# Mutating a minibinder against an adhesin GIN domain

The binder covers a surface of β-strands and loops at the C-terminal end of its target, where exposed leucines, isoleucines and a phenylalanine lie among threonines and arginines. The target is a putative auto-transporter adhesin head GIN domain-containing protein from Archangiaceae, possibly a single domain of it.

Target sequence: MSANKSSLAQATAAQTGSSGNLTTQERPVGPFSQVENDTLLPVFIVDGPQSVSVTVDANLQSKVLTTVKDGVLTITTSEFIAEVEDGSKVQISATALSAITVAGSGPVSATITPAANLALSVKSSGILSFNGTAQAVNAQVSGSGGMFLQGTTQSLDTQLRSSGYLDARLLPVSGAASLINEGSGPLTATANGTVSIELRSSGLITWFGSATVTKRVRTGSGLIIHLP

Starting binder, 88 residues: MLYIHIKYKYKGLEGDDKLPLETEEKLTEDDKKKILKTQGKPILIYLLYKKGLKPDYAEVENLILEIEDEDGNIVEVKIEDLESRISN

Co-folded model of the target and the binder:
Amino acid sequence: MSANKSSLAQATAAQTGSSGNLTTQERPVGPFSQVENDTLLPVFIVDGPQSVSVTVDANLQSKVLTTVKDGVLTITTSEFIAEVEDGSKVQISATALSAITVAGSGPVSATITPAANLALSVKSSGILSFNGTAQAVNAQVSGSGGMFLQGTTQSLDTQLRSSGYLDARLLPVSGAASLINEGSGPLTATANGTVSIELRSSGLITWFGSATVTKRVRTGSGLIIHLP
Amino acid sequence: MLYIHIKYKYKGLEGDDKLPLETEEKLTEDDKKKILKTQGKPILIYLLYKKGLKPDYAEVENLILEIEDEDGNIVEVKIEDLESRISN
Repeated sequence: MSANKSSLAQATAAQTGSSGNLTTQERPVGPFSQVENDTLLPVFIVDGPQSVSVTVDANLQSKVLTTVKDGVLTITTSEFIAEVEDGSKVQISATALSAITVAGSGPVSATITPAANLALSVKSSGILSFNGTAQAVNAQVSGSGGMFLQGTTQSLDTQLRSSGYLDARLLPVSGAASLINEGSGPLTATANGTVSIELRSSGLITWFGSATVTKRVRTGSGLIIHLP
Repeated sequence: MLYIHIKYKYKGLEGDDKLPLETEEKLTEDDKKKILKTQGKPILIYLLYKKGLKPDYAEVENLILEIEDEDGNIVEVKIEDLESRISN
């Protein structure tokens, strides 16, 4: 029977604390290669054998859902949760993730070696932080939140469509970088190979480094600035 | 050629750096203020990173950013005027 009460053992551990105290529950789930946070909870992702745990007030454990469908781990809530205690979080270890999405107000922080193609998306007010050595990164911000990228990569495609921000200044791109700003917020990057730049809005594109500019299109009122 | 002049104190050490700023647009005074207010933190953090330091904006004190044009006009922004949603 697949009615895995994944909380069976974890619920037993949670009962050692009183109501209103933080408890940690392991969430055995099927295999995943993508993570989406739809909640206010901070999510921390590191390299390692697959593991998912939830630390929340004991009475909230059953309201925080960790579901895998089609290889995507989605963290949701069964009802509206306005706030959580300090120290509430979701901890994930995984290998070769290919996508991370922030669709709630909670941040996601990932220090990982991703799959060859990594898709990063912020659709909400939350913040996505990535630190790692990547090959190809596609990064999109369409919500009011932001994205901070650190490490190295061979290629980077970025698109900012909102008042949020996309900050890749600490992610040197050795090959091709594509910077598209369609929003009012700032898009920053460090490019040392080639850079393609398209500014369609009132926002800013700031880029650092020595890349050769292969395309520079400005149809909006914003500014494209370069610091060599 | 425009330059950004960055004066700061980081973990007790004084810094005074000048970086070229390249653009094809003719910048208004409001453009220069917008650049400093929205990009000042990214620029400083990148400068610290290039110096081999672990960037930590919370350890930055006395930050002053200026853009000086070819005519000697100066636009200045201090740390308290920077937009807060720019991450460390």

Every structure and effect on binding here is a computed prediction, presumably a reasonable guess, and none is measured.

The binder's second strand and the following loop run along target residues 223–228, while its first helix lies across the target's Leu204, Thr206, Phe208 and Arg169. Each round mutates the incumbent, the best design so far, and mutations carry forward only when the variant outperforms it.

## Round 1: D17E, E24K, K34F

Together, D17E, E24K and K34F leave predicted binding about the same. In the binder's loop, Lys24 still touches target Arg216 but loses the glutamate's salt bridge. On the helix, Phe34 stays against target Leu204 without the lysine's hydrogen bond to the Ser202 backbone. Strand position 17 has no stable contact either way. Neither lost interaction appears essential.

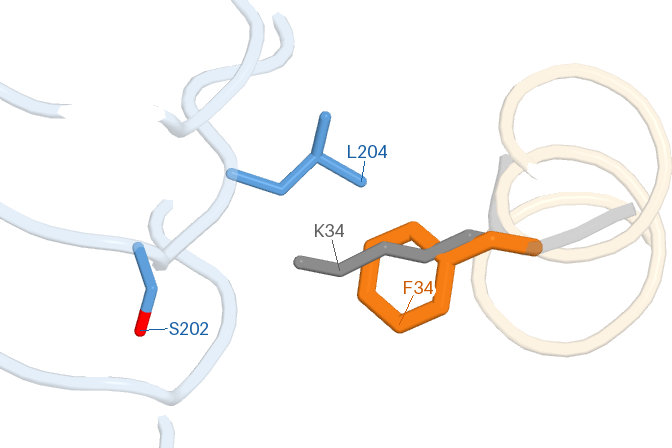
K34F beside target Ser202 and Leu204, with the old side chain gray, the new one orange and target residues blue. Throughout, dashed lines are the polar contacts of just the one model drawn; the text goes by what most predictions agree on, which may be fewer bonds.

## Round 2: E22Y, Y49F, P55Y

The variant with E22Y, Y49F and P55Y underperforms in silico. Loop residue Tyr22 keeps the backbone pairing with target His226 but loses the glutamate's additional hydrogen bond and packing there. Phe49, on the helix, still meets target Leu170, which loop position 55 no longer grazes. The reduced hold on His226 may contribute, but no mutation is isolated.

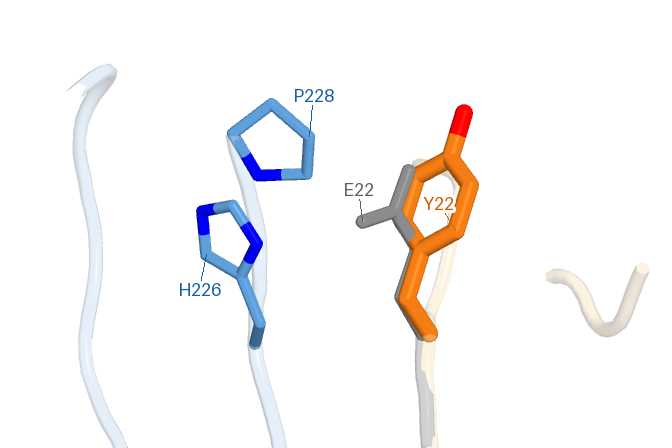
E22Y with target His226 and Pro228.

## Round 3: E25Y, Y46K, Y49I

Combining E25Y, Y46K and Y49I is predicted to impair binding severely. The variant cannot be placed reliably, so only the old contacts offer clues. Binder Glu25 pairs with target Arg216 and Arg218, while the helix's Tyr46 covers target Arg169, Thr190 and Phe208, and its Tyr49 meets Leu170. A lysine at 46 would plausibly sacrifice aromatic packing and repel Arg169.

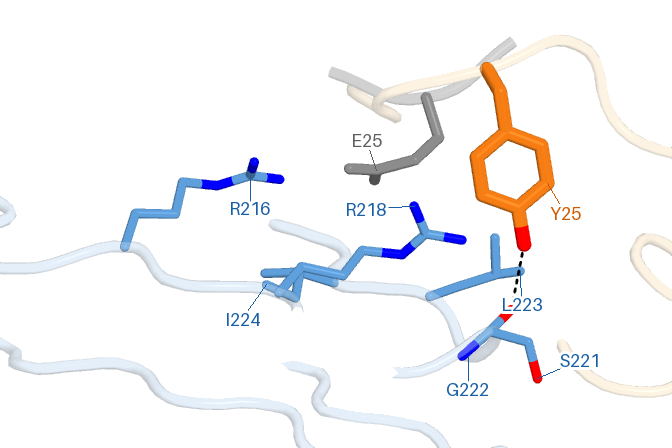
E25Y near target Arg216, Arg218 and Leu223.

## Round 4: K34N

On its own, K34N performs on a par with the incumbent in silico. The shorter asparagine loses the hydrogen bond to target Ser202 and only brushes Leu204, suggesting that this helix position contributes little.

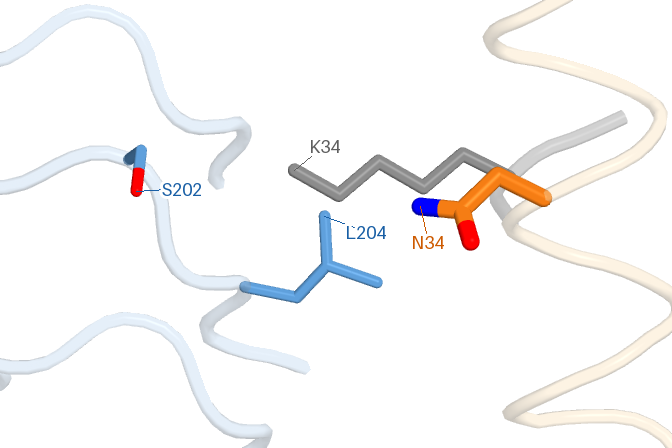
K34N alongside target Ser202 and Leu204.

## Round 5: E22R, E25A, K34M

Predicted binding is impaired by E22R, E25A and K34M together. Binder Arg22 holds target His226 only through the backbone, and Met34 retains contact with target Leu204. Ala25 gives up the salt bridges to the target's Arg216 and Arg218, along with packing against Leu223. That loss is a plausible cause, though the mutations cannot be separated.

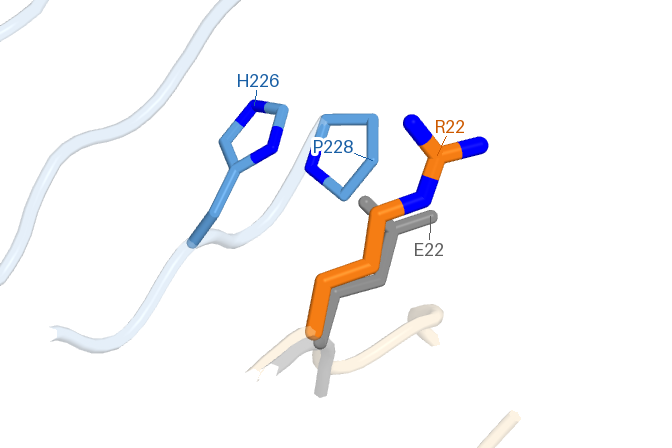
E22R next to target His226 and Pro228.

## Round 6: E25D

The single mutation E25D underperforms in silico. Aspartate keeps the salt bridge to target Arg218 and the contact with Leu223, but no longer pairs with Arg216. Binder Tyr46 also loses target Thr190. Since the charge is unchanged, the shorter reach is probably what costs this design.

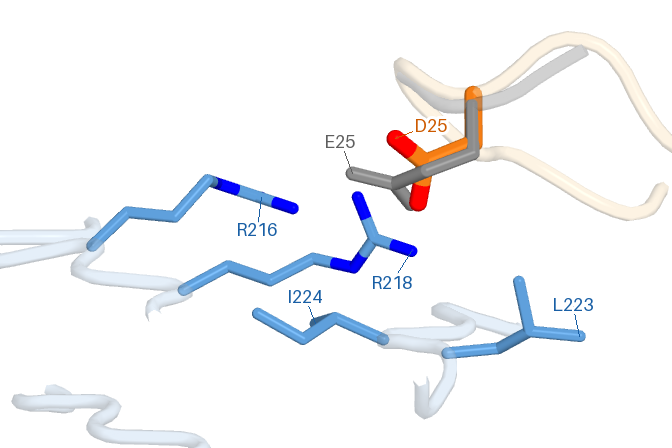
E25D among target Arg216, Arg218, Leu223 and Ile224.

## Round 7: L19I

L19I makes no appreciable difference to predicted binding. Both isomers rest on target Leu227 from the binder's second strand, so this hydrophobic contact seems indifferent to where the side chain branches.

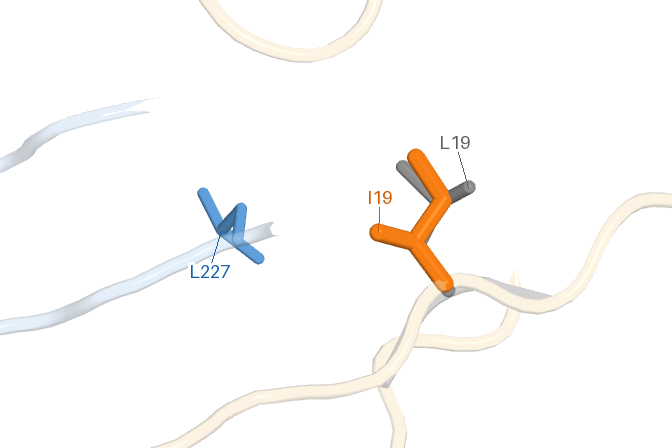
L19I against target Leu227.

## Round 8: S87K

With S87K, the design roughly matches the incumbent in silico. Neither serine nor lysine, in the binder's C-terminal tail, makes a lasting contact with the target, so the added charge has no evident partner.

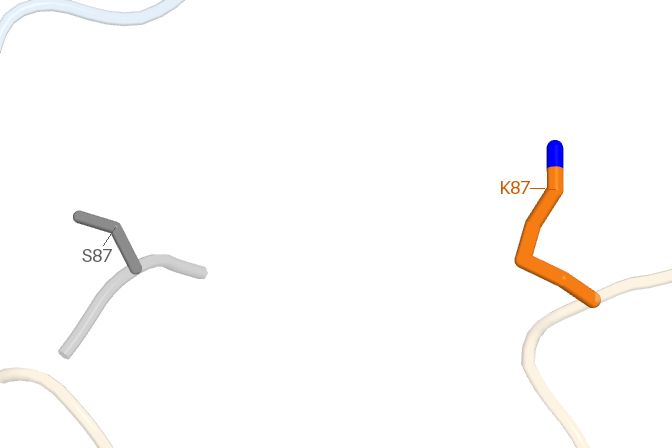
S87K, with the old binder laid onto the new pose and no target residue close enough to draw.

## Round 9: D17E, K34F, R85K

The combination of D17E, K34F and R85K is predicted to be about neutral. Positions 17 and 34 behave as in round 1. In the tail, Lys85 drops the arginine's hydrogen bond to the backbone of target Ser163, and binder Tyr46 loses target Thr190. These contacts look dispensable, and the starting design remains the incumbent.

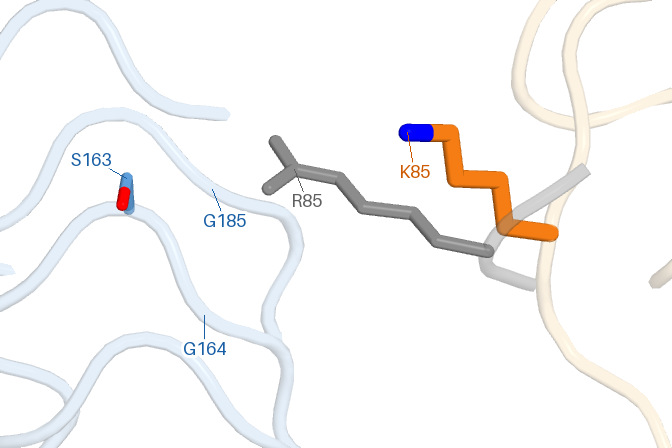
R85K near target Ser163, Gly164 and Gly185.

## Round 10: Q39E

Q39E is predicted to improve binding greatly, and the variant becomes the incumbent. On the binder's helix, Gln39 lies against target Leu204 and hydrogen-bonds to Thr206, whereas Glu39 forms a salt bridge with Arg169. Nearby, binder Thr38 settles onto target Pro186 and Leu204, while binder Ile45 leaves Arg169.

Glutamine and glutamate are nearly the same size, so the gain probably comes from giving the arginine a negative partner, perhaps helped by the adjusted helix packing.

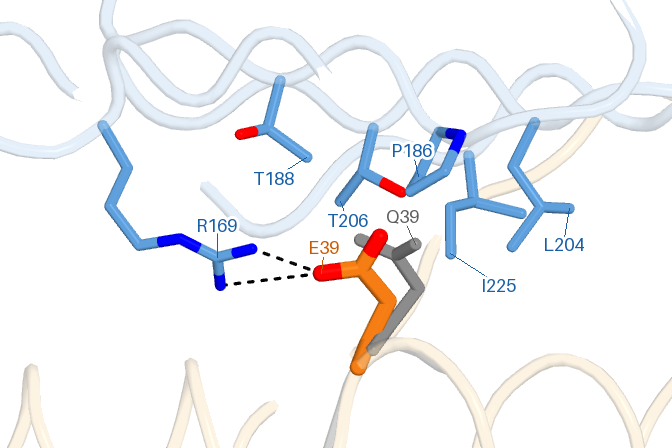
Q39E with target Arg169, Pro186, Thr188, Leu204 and Thr206.

## Round 11: E22M

Added to the Glu39 design, E22M leaves predicted binding essentially unchanged and is not kept. Methionine preserves the backbone pairing with target His226 and the contact with Pro228, while binder Pro42 gains a backbone hydrogen bond to target Arg169. The glutamate's extra hold on His226 seems expendable, which weakens it as an explanation for round 2.

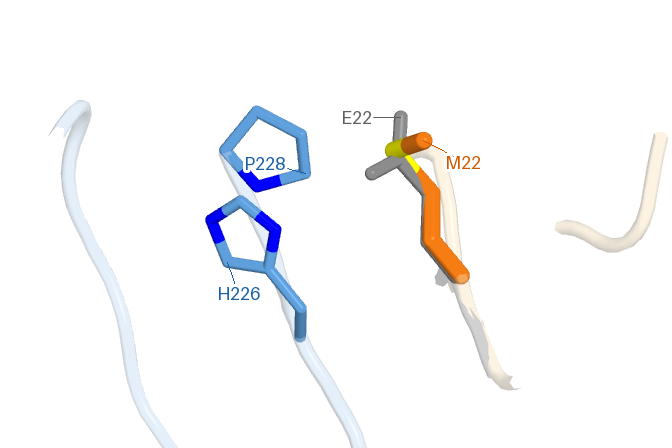
E22M beside target His226 and Pro228.

## Round 12: I35S, Y46E, R85A

A variant carrying I35S, Y46E and R85A underperforms by a wide margin in silico, and no trustworthy bound arrangement emerges. In the incumbent, Ile35 sits on target Leu223 and Ile225, and Tyr46 on target Arg169, Leu170 and Phe208. Binder Arg85 by now pairs with target Asp167 and touches Tyr165 and Pro186. Stripping so much packing likely undoes the interface. Rounds 3 and 12 both replace Tyr46, which implicates it without proof.

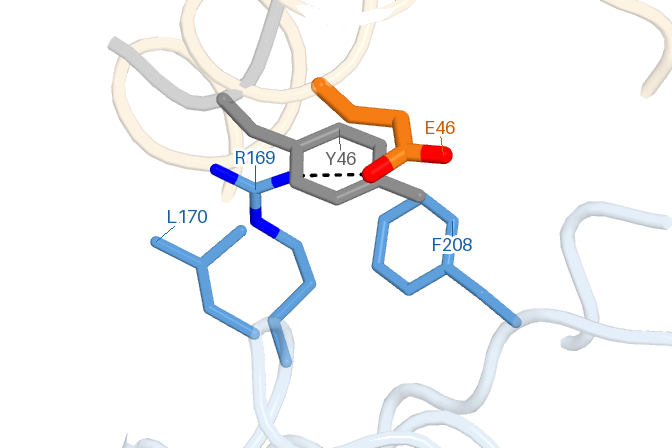
Y46E with target Arg169, Leu170 and Phe208.

## Round 13: Y49E

Y49E is predicted to impair binding. The tyrosine ring leans on target Leu170, which glutamate hardly reaches. Binder Tyr46 also leaves target Arg169, and Glu39 trades its salt bridge for a hydrogen bond to target Thr188. A carboxylate is a poor partner for leucine, and it appears to unsettle contacts farther along the helix.

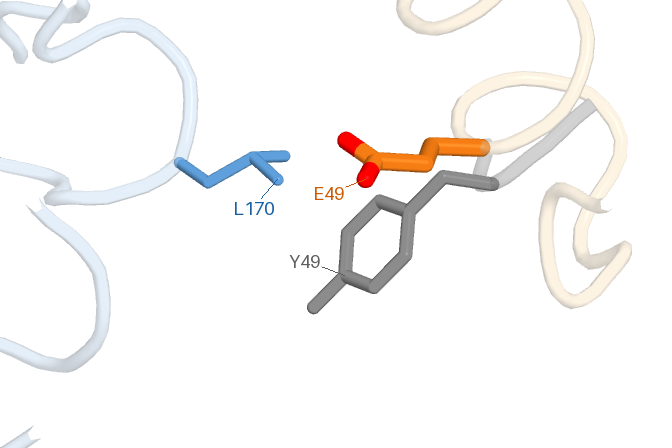
Y49E near target Leu170, with the old binder laid onto the new pose.

## Round 14: P20V, E25S, P42Y

The design with P20V, E25S and P42Y outperforms the incumbent in silico, so all three mutations join Q39E. Both prolines only skim the target. In their place, Val20 on the strand meets target Pro228, and Tyr42 on the helix lies against target Arg169. Ser25 loses the salt bridges to target Arg216 and Arg218. Elsewhere, binder Asn88 gains target Pro107, and binder Lys34 leaves Leu204.

Replacing prolines restores backbone amide hydrogens and can regularize strands and helices. Given round 6, that and the new packing may outweigh a cost at position 25, but none of the mutations is tested alone.

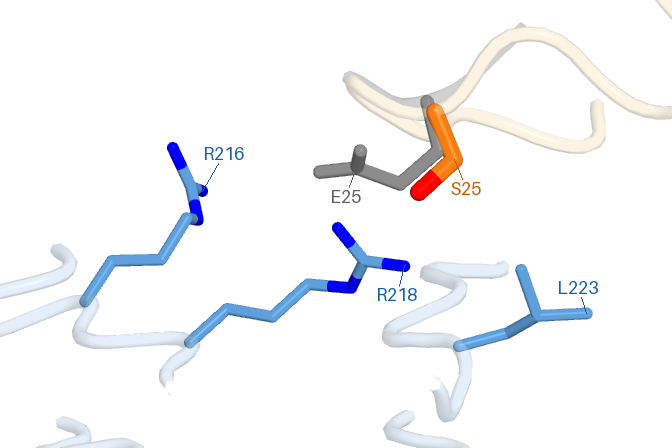
E25S with target Arg216, Arg218 and Leu223.

## Round 15: V20P, E39Q, Y42N

Applying V20P, E39Q and Y42N is predicted to impair binding sharply. Pro20 still touches target Pro228. Gln39 loses the salt bridge to target Arg169 and hydrogen-bonds to Thr188, while Asn42 hydrogen-bonds to both. Binder Thr38 loses its packing and Tyr46 leaves Arg169, although Lys50 gains a hydrogen bond to the target's Pro228 backbone. In line with round 10, neutral hydrogen bonds seem a poor substitute for the charge pair.

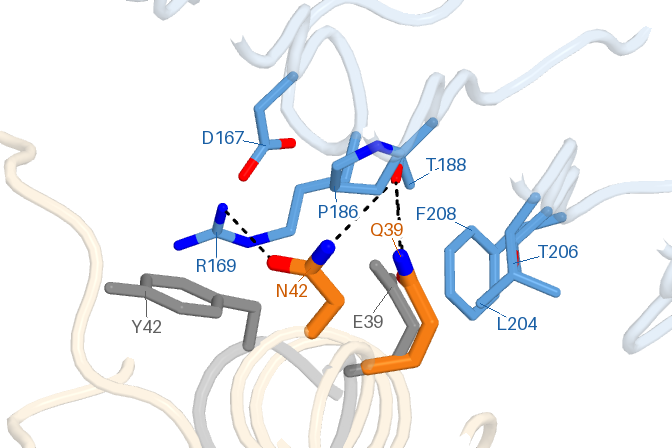
E39Q and Y42N among target Asp167, Arg169, Thr188 and Thr206.

## Round 16: E22A, E39I, Y49L

With E22A, E39I and Y49L, the design underperforms heavily in silico. Ala22 keeps only its backbone pairing with target His226, and Leu49 scarcely meets target Leu170. Ile39 touches target Thr206 but cannot pair with Arg169, which binder Tyr46 also leaves. Binder Tyr42 picks up target Asp167 and Thr188, while Arg85 loses target Asp167 and Phe148. Removing Glu39 is again the likeliest cause, though not an isolated one.

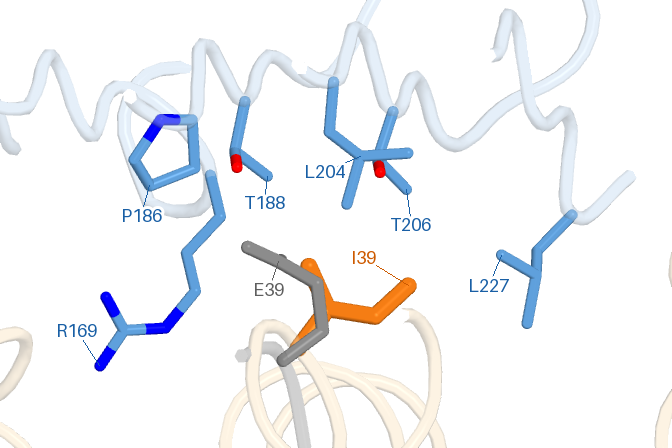
E39I near target Arg169, Thr188, Leu204 and Thr206.

## The final design: P20V, E25S, Q39E, P42Y

The best design overall comes from round 14. It far outperforms the start in silico, and its interface is predicted with confidence.

Final sequence: MLYIHIKYKYKGLEGDDKLVLETESKLTEDDKKKILKTEGKYILIYLLYKKGLKPDYAEVENLILEIEDEDGNIVEVKIEDLESRISN

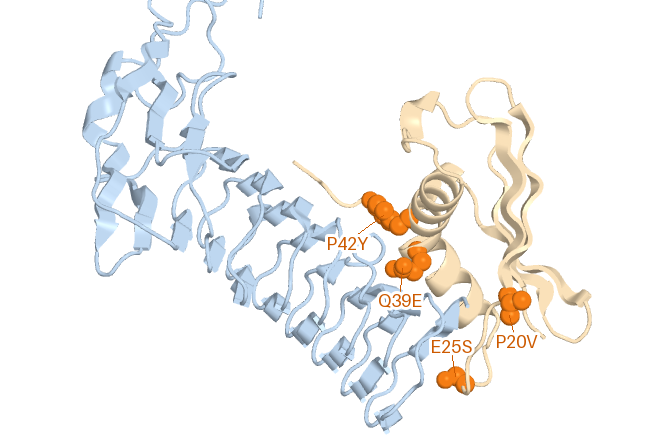
The whole final complex, with the target pale blue, the binder pale orange and the side chains that differ from the start as orange spheres.

## What this target wants from a binder

The predictions favor a helix organized around target Arg169. Glutamate at binder position 39 has the clearest support, as the only single mutation predicted to improve binding. Tyrosines at 42 and 46 lie against the same arginine, with Tyr46 also covering target Phe208, though their evidence comes from combined mutations. Position 49 appears to suit an aromatic ring against target Leu170.

Along the target's last strand, the favored design offers hydrophobic side chains at 19, 20, 21, 27, 35 and 43 to target Leu223, Ile225, Leu227 and Pro228. Binder residues 22 and 23 hydrogen-bond to that strand's backbone, and in the tail Arg85 pairs with target Asp167. Binder positions 17, 24, 34 and 87 tolerate the substitutions seen in neutral rounds, as do 19 and 22.

The predictions argue against removing the charge at 39, placing glutamate at 49, and combinations that put a charge at 46 or serine at 35. Position 25 depends on context: aspartate alone underperforms glutamate, yet serine is accepted alongside Val20 and Tyr42.